Scientist: The target is bacterial methylmalonyl-CoA mutase, with this sequence: MSLEGKRILIAKPGLDGHDVGAKVIALALRDAGADVIYTGLRKSPDYIARVAVDEDVDAVGLSMLSGSHNEIVSETLLQLKELDASDIKIFVGGTIPKDDHAGLIAAGVSGIYTSDMAITDVLKEIELELRNA

The starting design is an 87-residue minibinder: SEETFNKVLKVFFSDDVTEESFDEAIDALVKEKGLKSEEEVIKYVSKSFKELGNEKMVEEYLKIMFDLRNSGQWEKLPDALDEKLNQ

Predicted complex (target, then binder):
């Protein structure tokens, strides 16, 4: 499995102050060969989209708690569209309710990875999605 | 069982892993697999990531968690991971 030549931004938007998992995912993606940018806690969708475009990333991973996740995803997609960067893939992770998955996919999310998934499967699915780009 | 191992991994890789949840996960794994040391836990867990190419990263992460847990410095885990990210 290899993510060589891929650049991935990992972000924690919203007010969640816990990012150990997001940091470990970022380290795992880097070990798989990706160039990984971690923006840190509590960045707005506008900021995330601008960094994603400025760094010319292949994908953005949004690590979120439920509640504001639909709004955050919708705004991030909108900001990327406003920057003519809709080709950047969006992955969503964290505590995302199952009932919201179909709507997020329909809105343009490339993959949803919740806390009930094994981390090994999450990493495999991200690699497969970016390989097929 | 594989179900127990996957639950343990979910704890280790959660955003809000605590010293308590870490200890509970380690205890469950040790009891199920008969592991006898921190080194055996680290090797057992990290080997499952060998095919993905993440064995070394997982080994280092577990060592950081054990070191911080053993020294009573769990609260430093985010900072320790930031140091790894900046390398």
């Amino acid at each position: 499995m290899s993510l060589e030549g891929k650049r991935i931004l990992i972000a924690k938007p919203g007010l969640d102050g816990h990012d150990v998992g997001a940091k470990v995912i970022a380290l795992a993606l880097r070990d798989a060969g990706a160039d990984v940018i971690y923006t840190g806690l509590r960045k707005s969708p506008d900021y995330i989209a601008r960094v994603a475009v400025d760094e010319d990333v292949d994908a953005v991973g949004l690590s979120m708690l439920s509640g504001s996740h639909n709004e955050i995803v919708s705004e991030t997609l909108l900001q990327l569209k406003e920057l003519d960067a809709s080709d950047i893939k969006i992955f969503v992770g964290g505590t995302i309710p199952k009932d919201d998955h179909a709507g997020l996919i329909a809105a343009g999310v490339s993959g949803i990875y919740t806390s009930d998934m094994a981390i090994t499967d999450v990493l495999k699915e991200i690699e497969l999605e970016l390989r097929n780009a | 069982s594989e179900e127990t191992f996957n639950k343990v991994l979910k704890v280790f890789f959660s955003d809000d892993v605590t010293e308590e949840s870490f200890d509970e996960a380690i205890d469950a794994l040790v009891k199920e697999k008969g592991l006898k040391s921190e080194e055996e836990v680290i090797k057992y867990v990290s080997k499952s990531f060998k095919e993905l190419g993440n064995e070394k990263m997982v080994e280092e992460y577990l060592k950081i968690m054990f070191d911080l847990r053993n020294s009573g410095q769990w609260e430093k885990l985010p900072d320790a991971l930031d140091e790894k990210l900046n390398q």

Where does it sit?

Colleague: It lies along the target helix running from Val20 to Ala32 and a neighboring helix carrying Ile119, Thr120, Leu123 and Lys124. A binder loop also reaches the target's Lys12, His18 and Asp19. All structures and binding effects here are computed by a model, and none is measured.

Scientist: What does L81D, in the binder's fifth helix, do?

Colleague: It is expected to hurt badly. Leu81 rests against the target's Val20, Lys23 and Val24, and with aspartate the model finds no reliable placement. The likely cause is a charge where the two valines favor a hydrocarbon partner.

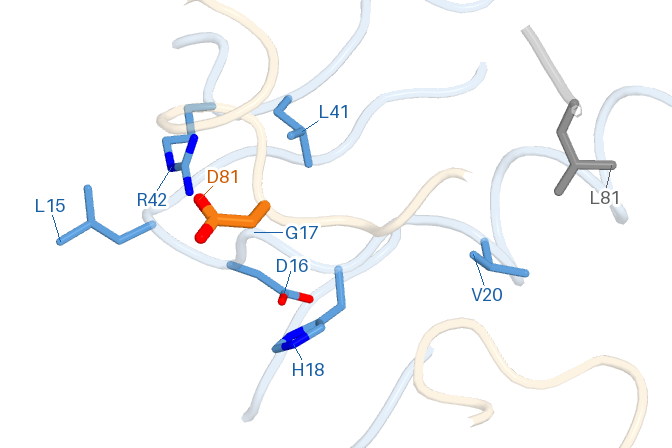
L81D overlaid on the earlier pose near the target's His18 and Val20, with the old side chain gray, the new one orange and target residues blue. These views use one predicted model apiece and draw its polar contacts as dashes; the description keeps to bonds found in a majority of the models.

Scientist: How about L52V with N54A?

Colleague: This variant is predicted to bind more tightly and becomes the running best. Val52 keeps leucine's contacts with the target's Met1, Thr120, Leu123 and Lys124. Ala54 still touches the target's Ala28, without asparagine's hydrogen bond to its backbone. The binder's Phe13, Phe49 and Glu51 gain contacts with Ile25, Leu123 and Lys124, respectively. Smaller side chains may let the surfaces settle closer, though neither mutation can be credited alone.

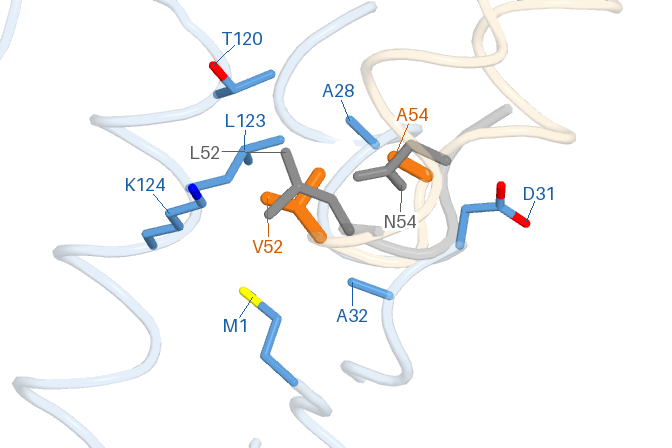
L52V and N54A beside the target's Met1, Ala28, Thr120, Leu123 and Lys124.

Scientist: On that background, what about F13L, A54L and M57Q?

Colleague: The variant is far inferior by the score, and its docking is uncertain. Phe13 normally covers the target's Val24, Ile25 and Ile119, Ala54 meets Ala28, and Met57 spans Val24, Leu27, Ala28 and Asp31. Losing a ring, adding bulk or making a nonpolar contact polar could each spoil the fit.

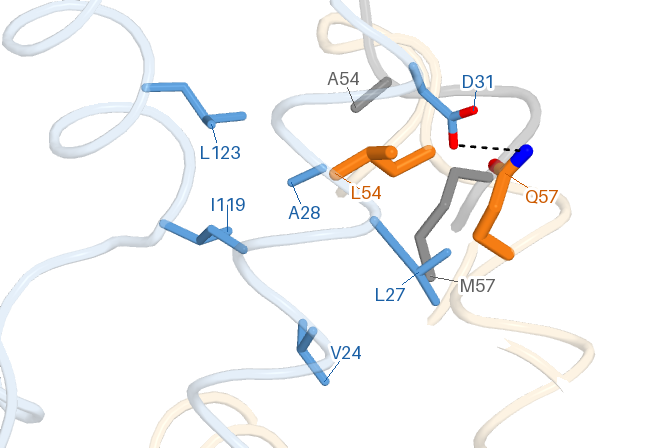
M57Q and A54L near the target's Val24, Leu27, Ala28 and Asp31.

Scientist: And N6H, in the first helix?

Colleague: It is much less likely to bind, by the model, which settles on no convincing complex. Asn6 only grazes the target's Ala118, so the contacts don't explain a loss this large.

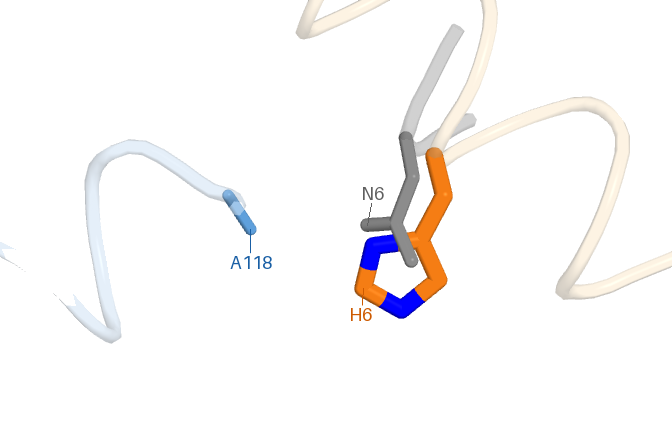
N6H next to the target's Ala118.

Scientist: What happens with E60D, in the fourth helix?

Colleague: It is predicted to bind more weakly. Neither side chain touches the target consistently, but the binder's Phe13 loses the target's Ile25, and Gly53 loses a backbone hydrogen bond with Ala32. Aspartate suits helices less well than glutamate, so the effect may pass through the binder's shape.

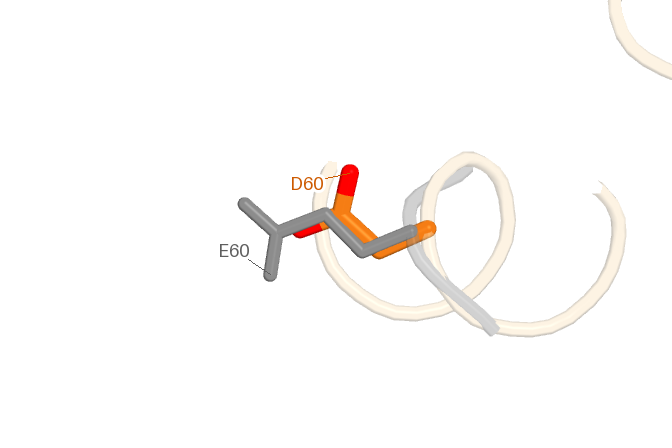
E60D, with no target residue near enough to draw.

Scientist: What about P78E, in the fifth helix?

Colleague: It is expected to hurt. Pro78 hydrogen-bonds through its backbone to the target's Lys23. Glutamate loses that bond, touches Val20 and brings a negative charge near the target's Asp19, so repulsion plausibly contributes. The binder's Phe13 also leaves Ile25.

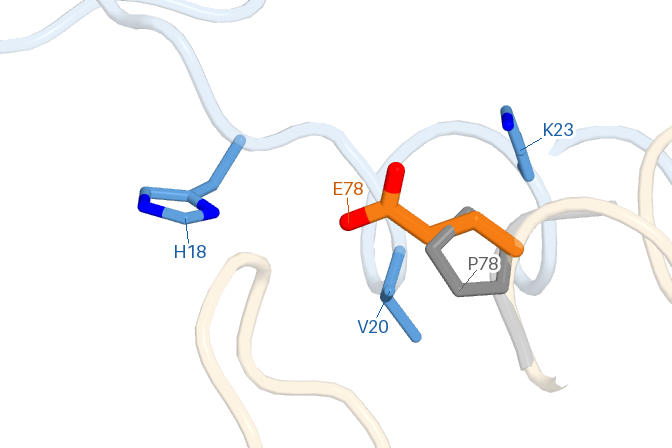
P78E near the target's His18, Val20 and Lys23.

Scientist: And V52S, in the third helix?

Colleague: It is predicted to bind much more weakly, with no dependable binding mode. Val52 nestles among the target's Met1, Thr120, Leu123 and Lys124. Serine is probably too small and polar to cover their hydrocarbon parts.

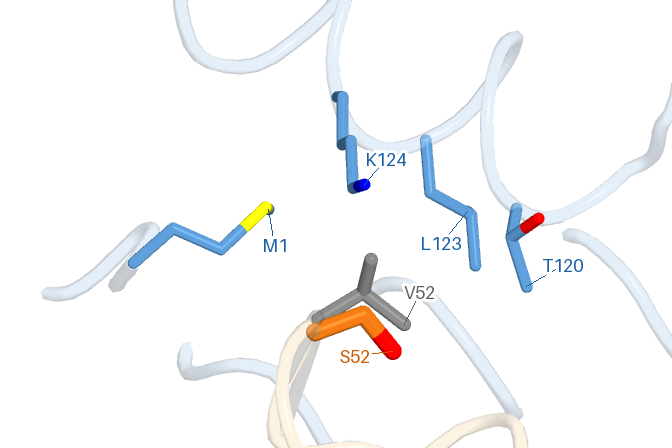
V52S overlaid on the earlier pose, among the target's Met1, Thr120, Leu123 and Lys124.

Scientist: How does N6E with V52L compare?

Colleague: It is far inferior by the score. Glu6 has no lasting contact where asparagine brushes the target's Ala118, and Leu52 keeps valine's partners except Leu123. The binder's Leu9, Phe13 and Glu51 lose the target's Ile119, Ile25 and Lys124. Since the starting design accommodates Leu52 and N6H fares poorly alone, position 6 is a suspect, but this pair cannot settle it.

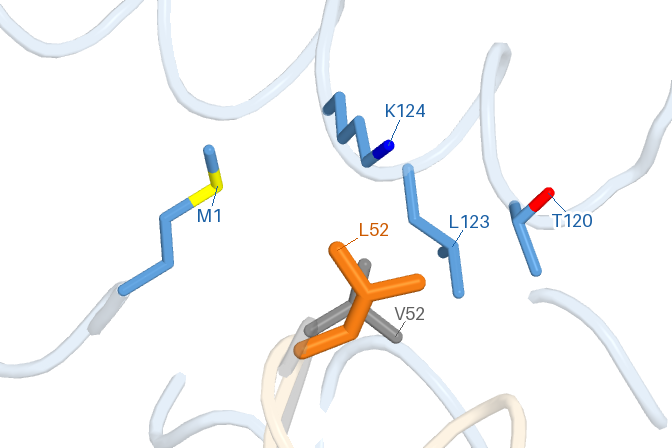
V52L among the target's Met1, Thr120, Leu123 and Lys124.

Scientist: What does D15N do in the loop after the first helix?

Colleague: Predicted binding is about unchanged, so Asp15 stays. Aspartate forms a salt bridge with the target's Lys12 but also sits near the target's negative Asp16. Asparagine gives up both the attraction and the repulsion, keeps the hydrogen bonds to the backbone of Val20, Gly21 and Ala22, and adds one to Ser63. The gains and losses may cancel.

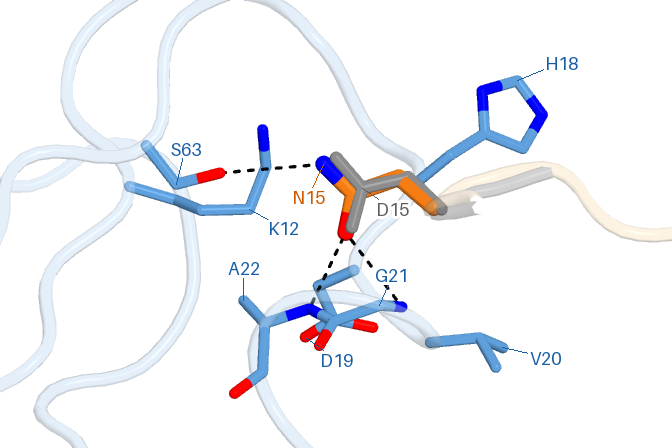
D15N beside the target's Lys12, Val20, Gly21, Ala22 and Ser63.

Scientist: And K10T, D15Y and D82W together?

Colleague: They are expected to hurt greatly, and no trustworthy pose emerges. In the running best, Lys10 touches the target's Ser115, while Asp15 and Asp82 form salt bridges with Lys12 and Lys23. Since position 15 tolerates losing its charge, tyrosine's bulk or the missing Lys23 bridge seems a likelier cause, though no mutation is isolated.

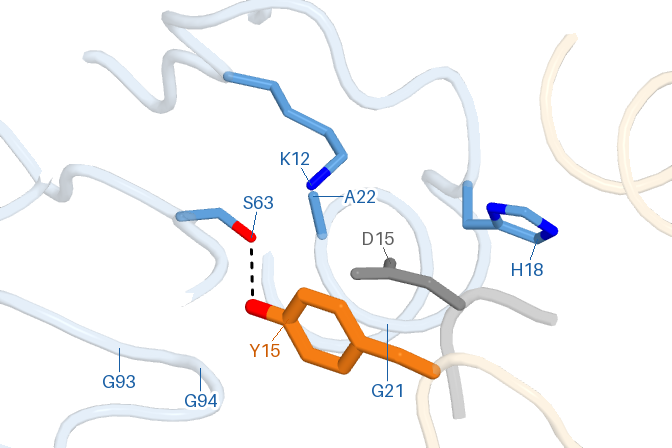
D15Y near the target's Lys12, His18, Gly21 and Ser63.

Scientist: What about A54G, K56L and L85F?

Colleague: This variant is far less likely to bind, by the model, and cannot be placed with confidence. Ala54 touches the target's Ala28, the backbone of Lys56 bonds to Asp31, and Leu85 lies against Lys23, Leu27 and Tyr38. Glycine could loosen the binder's helix, or phenylalanine could crowd the target, but the effects cannot be separated.

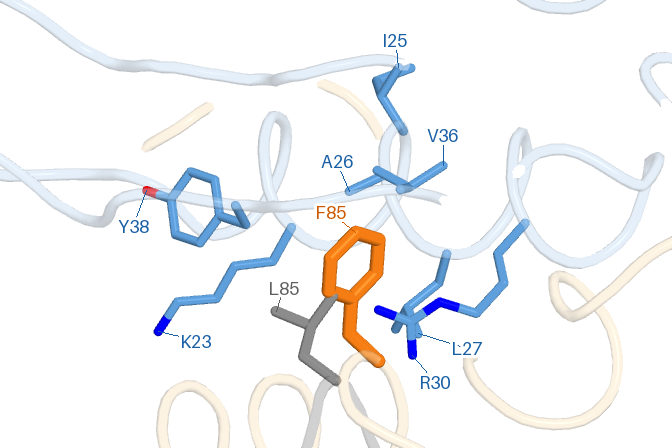
L85F overlaid on the earlier pose near the target's Lys23, Leu27, Arg30 and Tyr38.

Scientist: How do K10Y, F13Y and M57I fare?

Colleague: They are predicted to weaken binding sharply, leaving the pose unresolved. Lys10's contact with the target's Ser115 is at stake, along with the nonpolar surface under Phe13 and Met57. Tyr13 might bury a hydroxyl near the target's Val24 and Ile119, and branched isoleucine might fit along Leu27 less easily than flexible methionine. Any of the three could be responsible.

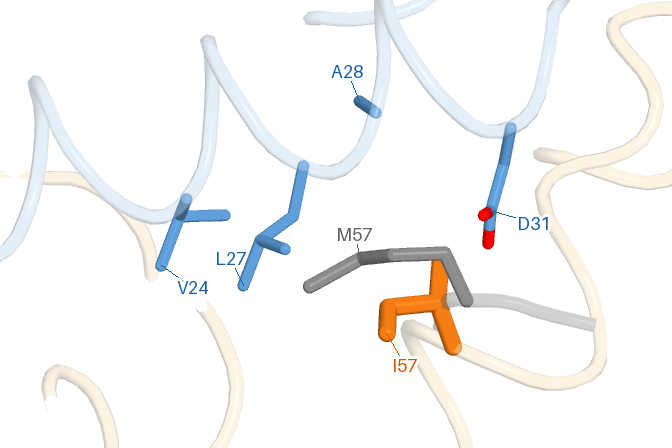
M57I facing the target's Val24, Leu27, Ala28 and Asp31.

Scientist: And the loop mutations D16E and G53R?

Colleague: The pair is inferior by the score. Glu16 adds a hydrogen bond to its existing partner, the target's His18, but approaches the target's Asp16. Arg53 bonds to the target's Met1 and Ser2, giving up glycine's backbone bond with Ala32. The binder's Tyr61 gains Val20, while Leu9, Phe13 and Ser14 lose contacts with Ile119, Ile25 and Gly21. The new bonds apparently don't repay the repulsion and altered fit.

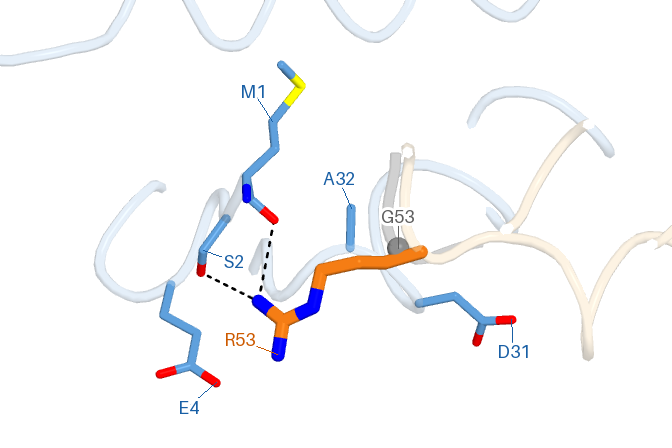
G53R near the target's Met1, Ser2, Asp31 and Ala32.

Scientist: What does V52Y do?

Colleague: It is expected to hurt severely, and the model offers no firm arrangement of the two chains. Tyrosine is probably too large for valine's space between the target's Met1, Thr120, Leu123 and Lys124. Together with the serine result, this suggests a preference for a medium-sized aliphatic side chain.

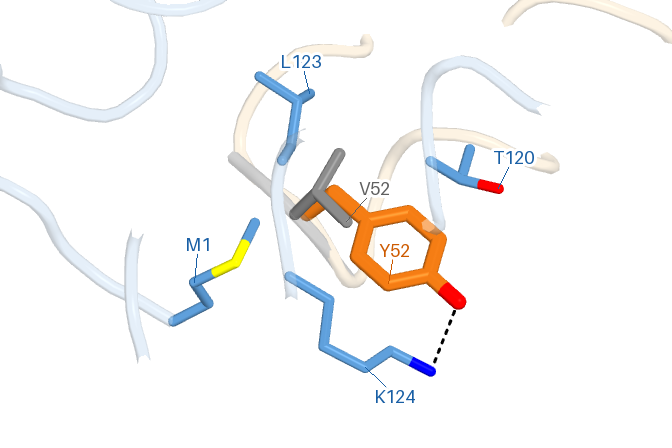
V52Y among the target's Met1, Thr120, Leu123 and Lys124.

Scientist: What about V30M, V58A and P78S?

Colleague: This variant is more likely to bind, by the model, and all three mutations enter the running best. Binder positions 30 and 58 make no consistent target contact before or after. Ser78 keeps proline's backbone bond to the target's Lys23 and adds hydrogen bonds to Asp19 and Lys23. A neutral hydroxyl can serve both charges, which makes it a plausible but unproven source of the gain. The binder's Lys10 gains Met117, while Leu9, Phe13 and Ser14 again lose Ile119, Ile25 and Gly21, so those contacts seem dispensable.

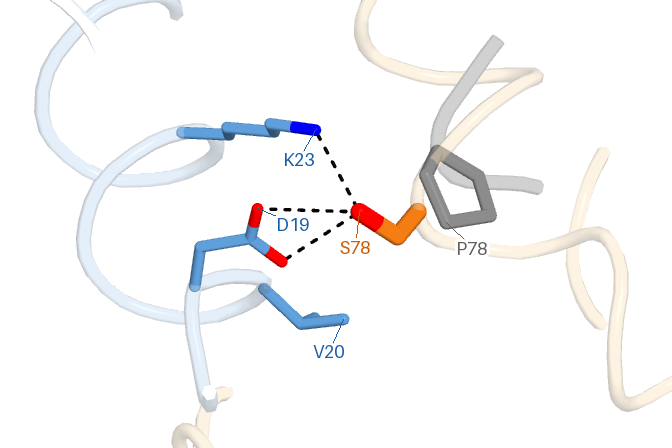
P78S beside the target's Asp19, Val20 and Lys23.

Scientist: From there, how does M57L do?

Colleague: It is predicted to bind more weakly. Like methionine, leucine touches the target's Leu27, Ala28 and Asp31 and keeps the backbone bond to Asp31. The contacts don't explain the drop, though an unbranched chain may fit this surface better.

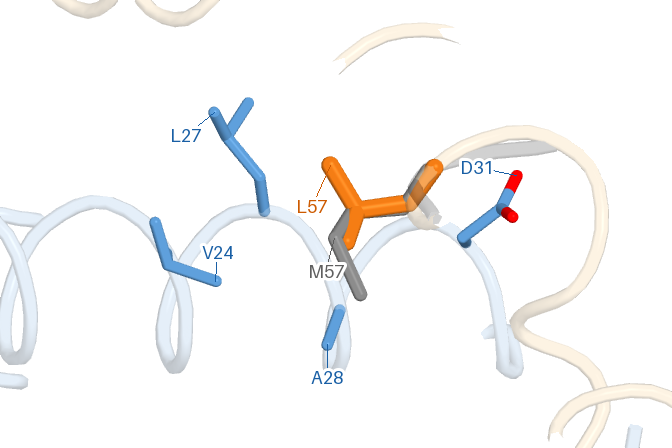
M57L facing the target's Val24, Leu27, Ala28 and Asp31.

Scientist: And L9Q, V45I and E75G?

Colleague: The variant is roughly level by the score and is not kept. Leu9 only skims the target's Thr120, whereas Gln9 touches Ala118 and Ile119 and hydrogen-bonds to Thr120 and the Ile119 backbone. Binder positions 45 and 75 have no persistent target contact either way.

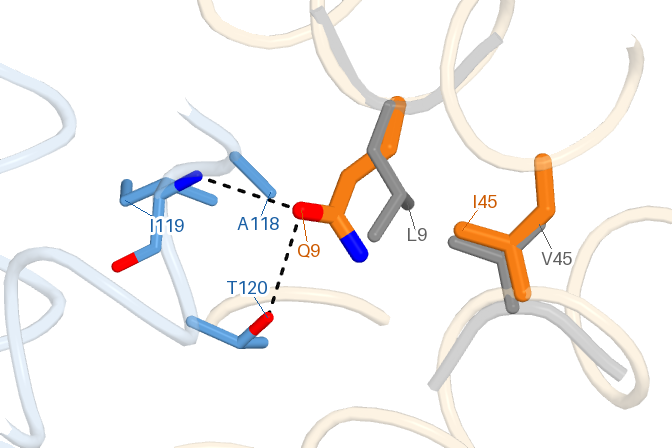
L9Q and V45I, with the target's Ala118, Ile119 and Thr120.

Scientist: What about L9Q alone?

Colleague: It is expected to make little difference, so Leu9 stays. Glutamine again reaches the target's Ala118 and hydrogen-bonds with Ile119 and Thr120. These bonds may merely replace ones to water, and there is no sign that the other two mutations mask a benefit.

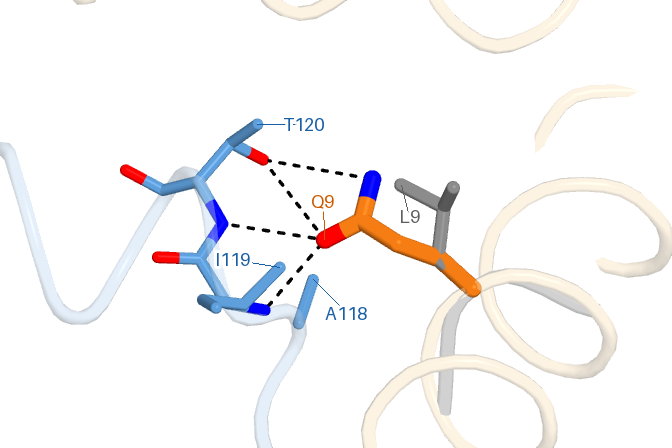
L9Q beside the target's Ala118, Ile119 and Thr120.

Scientist: And S14G, in the loop after the first helix?

Colleague: It is superior by the score and becomes the running best. Serine and glycine both only brush the target's Val20 and Gly21, and the binder's Asp15 loses its bond to the Ala22 backbone. The contacts don't account for the gain, but glycine may allow a less strained turn.

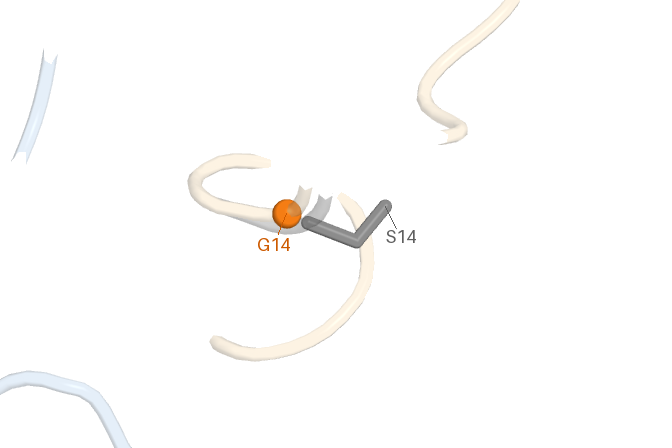
S14G, with no target residue close enough to be shown.

Scientist: Which design comes out best overall?

Colleague: That one, carrying S14G, V30M, L52V, N54A, V58A and P78S. It has a confidently modelled interface and is predicted to bind much more tightly than the starting design. Its sequence is: SEETFNKVLKVFFGDDVTEESFDEAIDALMKEKGLKSEEEVIKYVSKSFKEVGAEKMAEEYLKIMFDLRNSGQWEKLSDALDEKLNQ

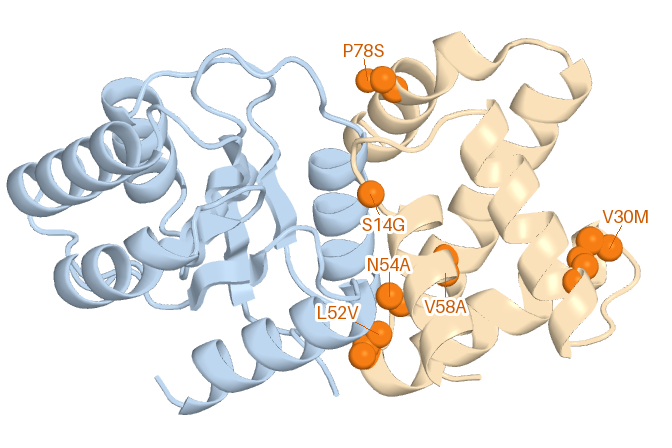
The final complex, with the target pale blue, the binder pale orange and side chains that differ from the start as orange spheres.

Scientist: So what does this target want from a binder?

Colleague: The predictions favor closely fitted nonpolar side chains against its two helices. The binder's Leu77, Leu81, Tyr61 and Phe13 cover the target's Val20 and Val24, while Met57, Leu85 and a small Ala54 cover Leu27 and Ala28. Phe13, Phe49 and a compact Val52 meet the helix running from Ile119 to Lys124.

Around that core, the favored design pairs the binder's Asp82 and Glu51 with the target's Lys23 and Lys124, and puts neutral Ser78 between Asp19 and Lys23. Binder position 15 accepts aspartate or asparagine for hydrogen bonding to the target's backbone, with glycine preferred just before it.

The predictions argue against acids at binder positions 78 and 81, serine or tyrosine at 52, and leucine at 57. They also favor leaving Asn6 and Glu60 alone despite their minimal contact, and they show that extra hydrogen bonds, like those of Gln9, need not improve a design.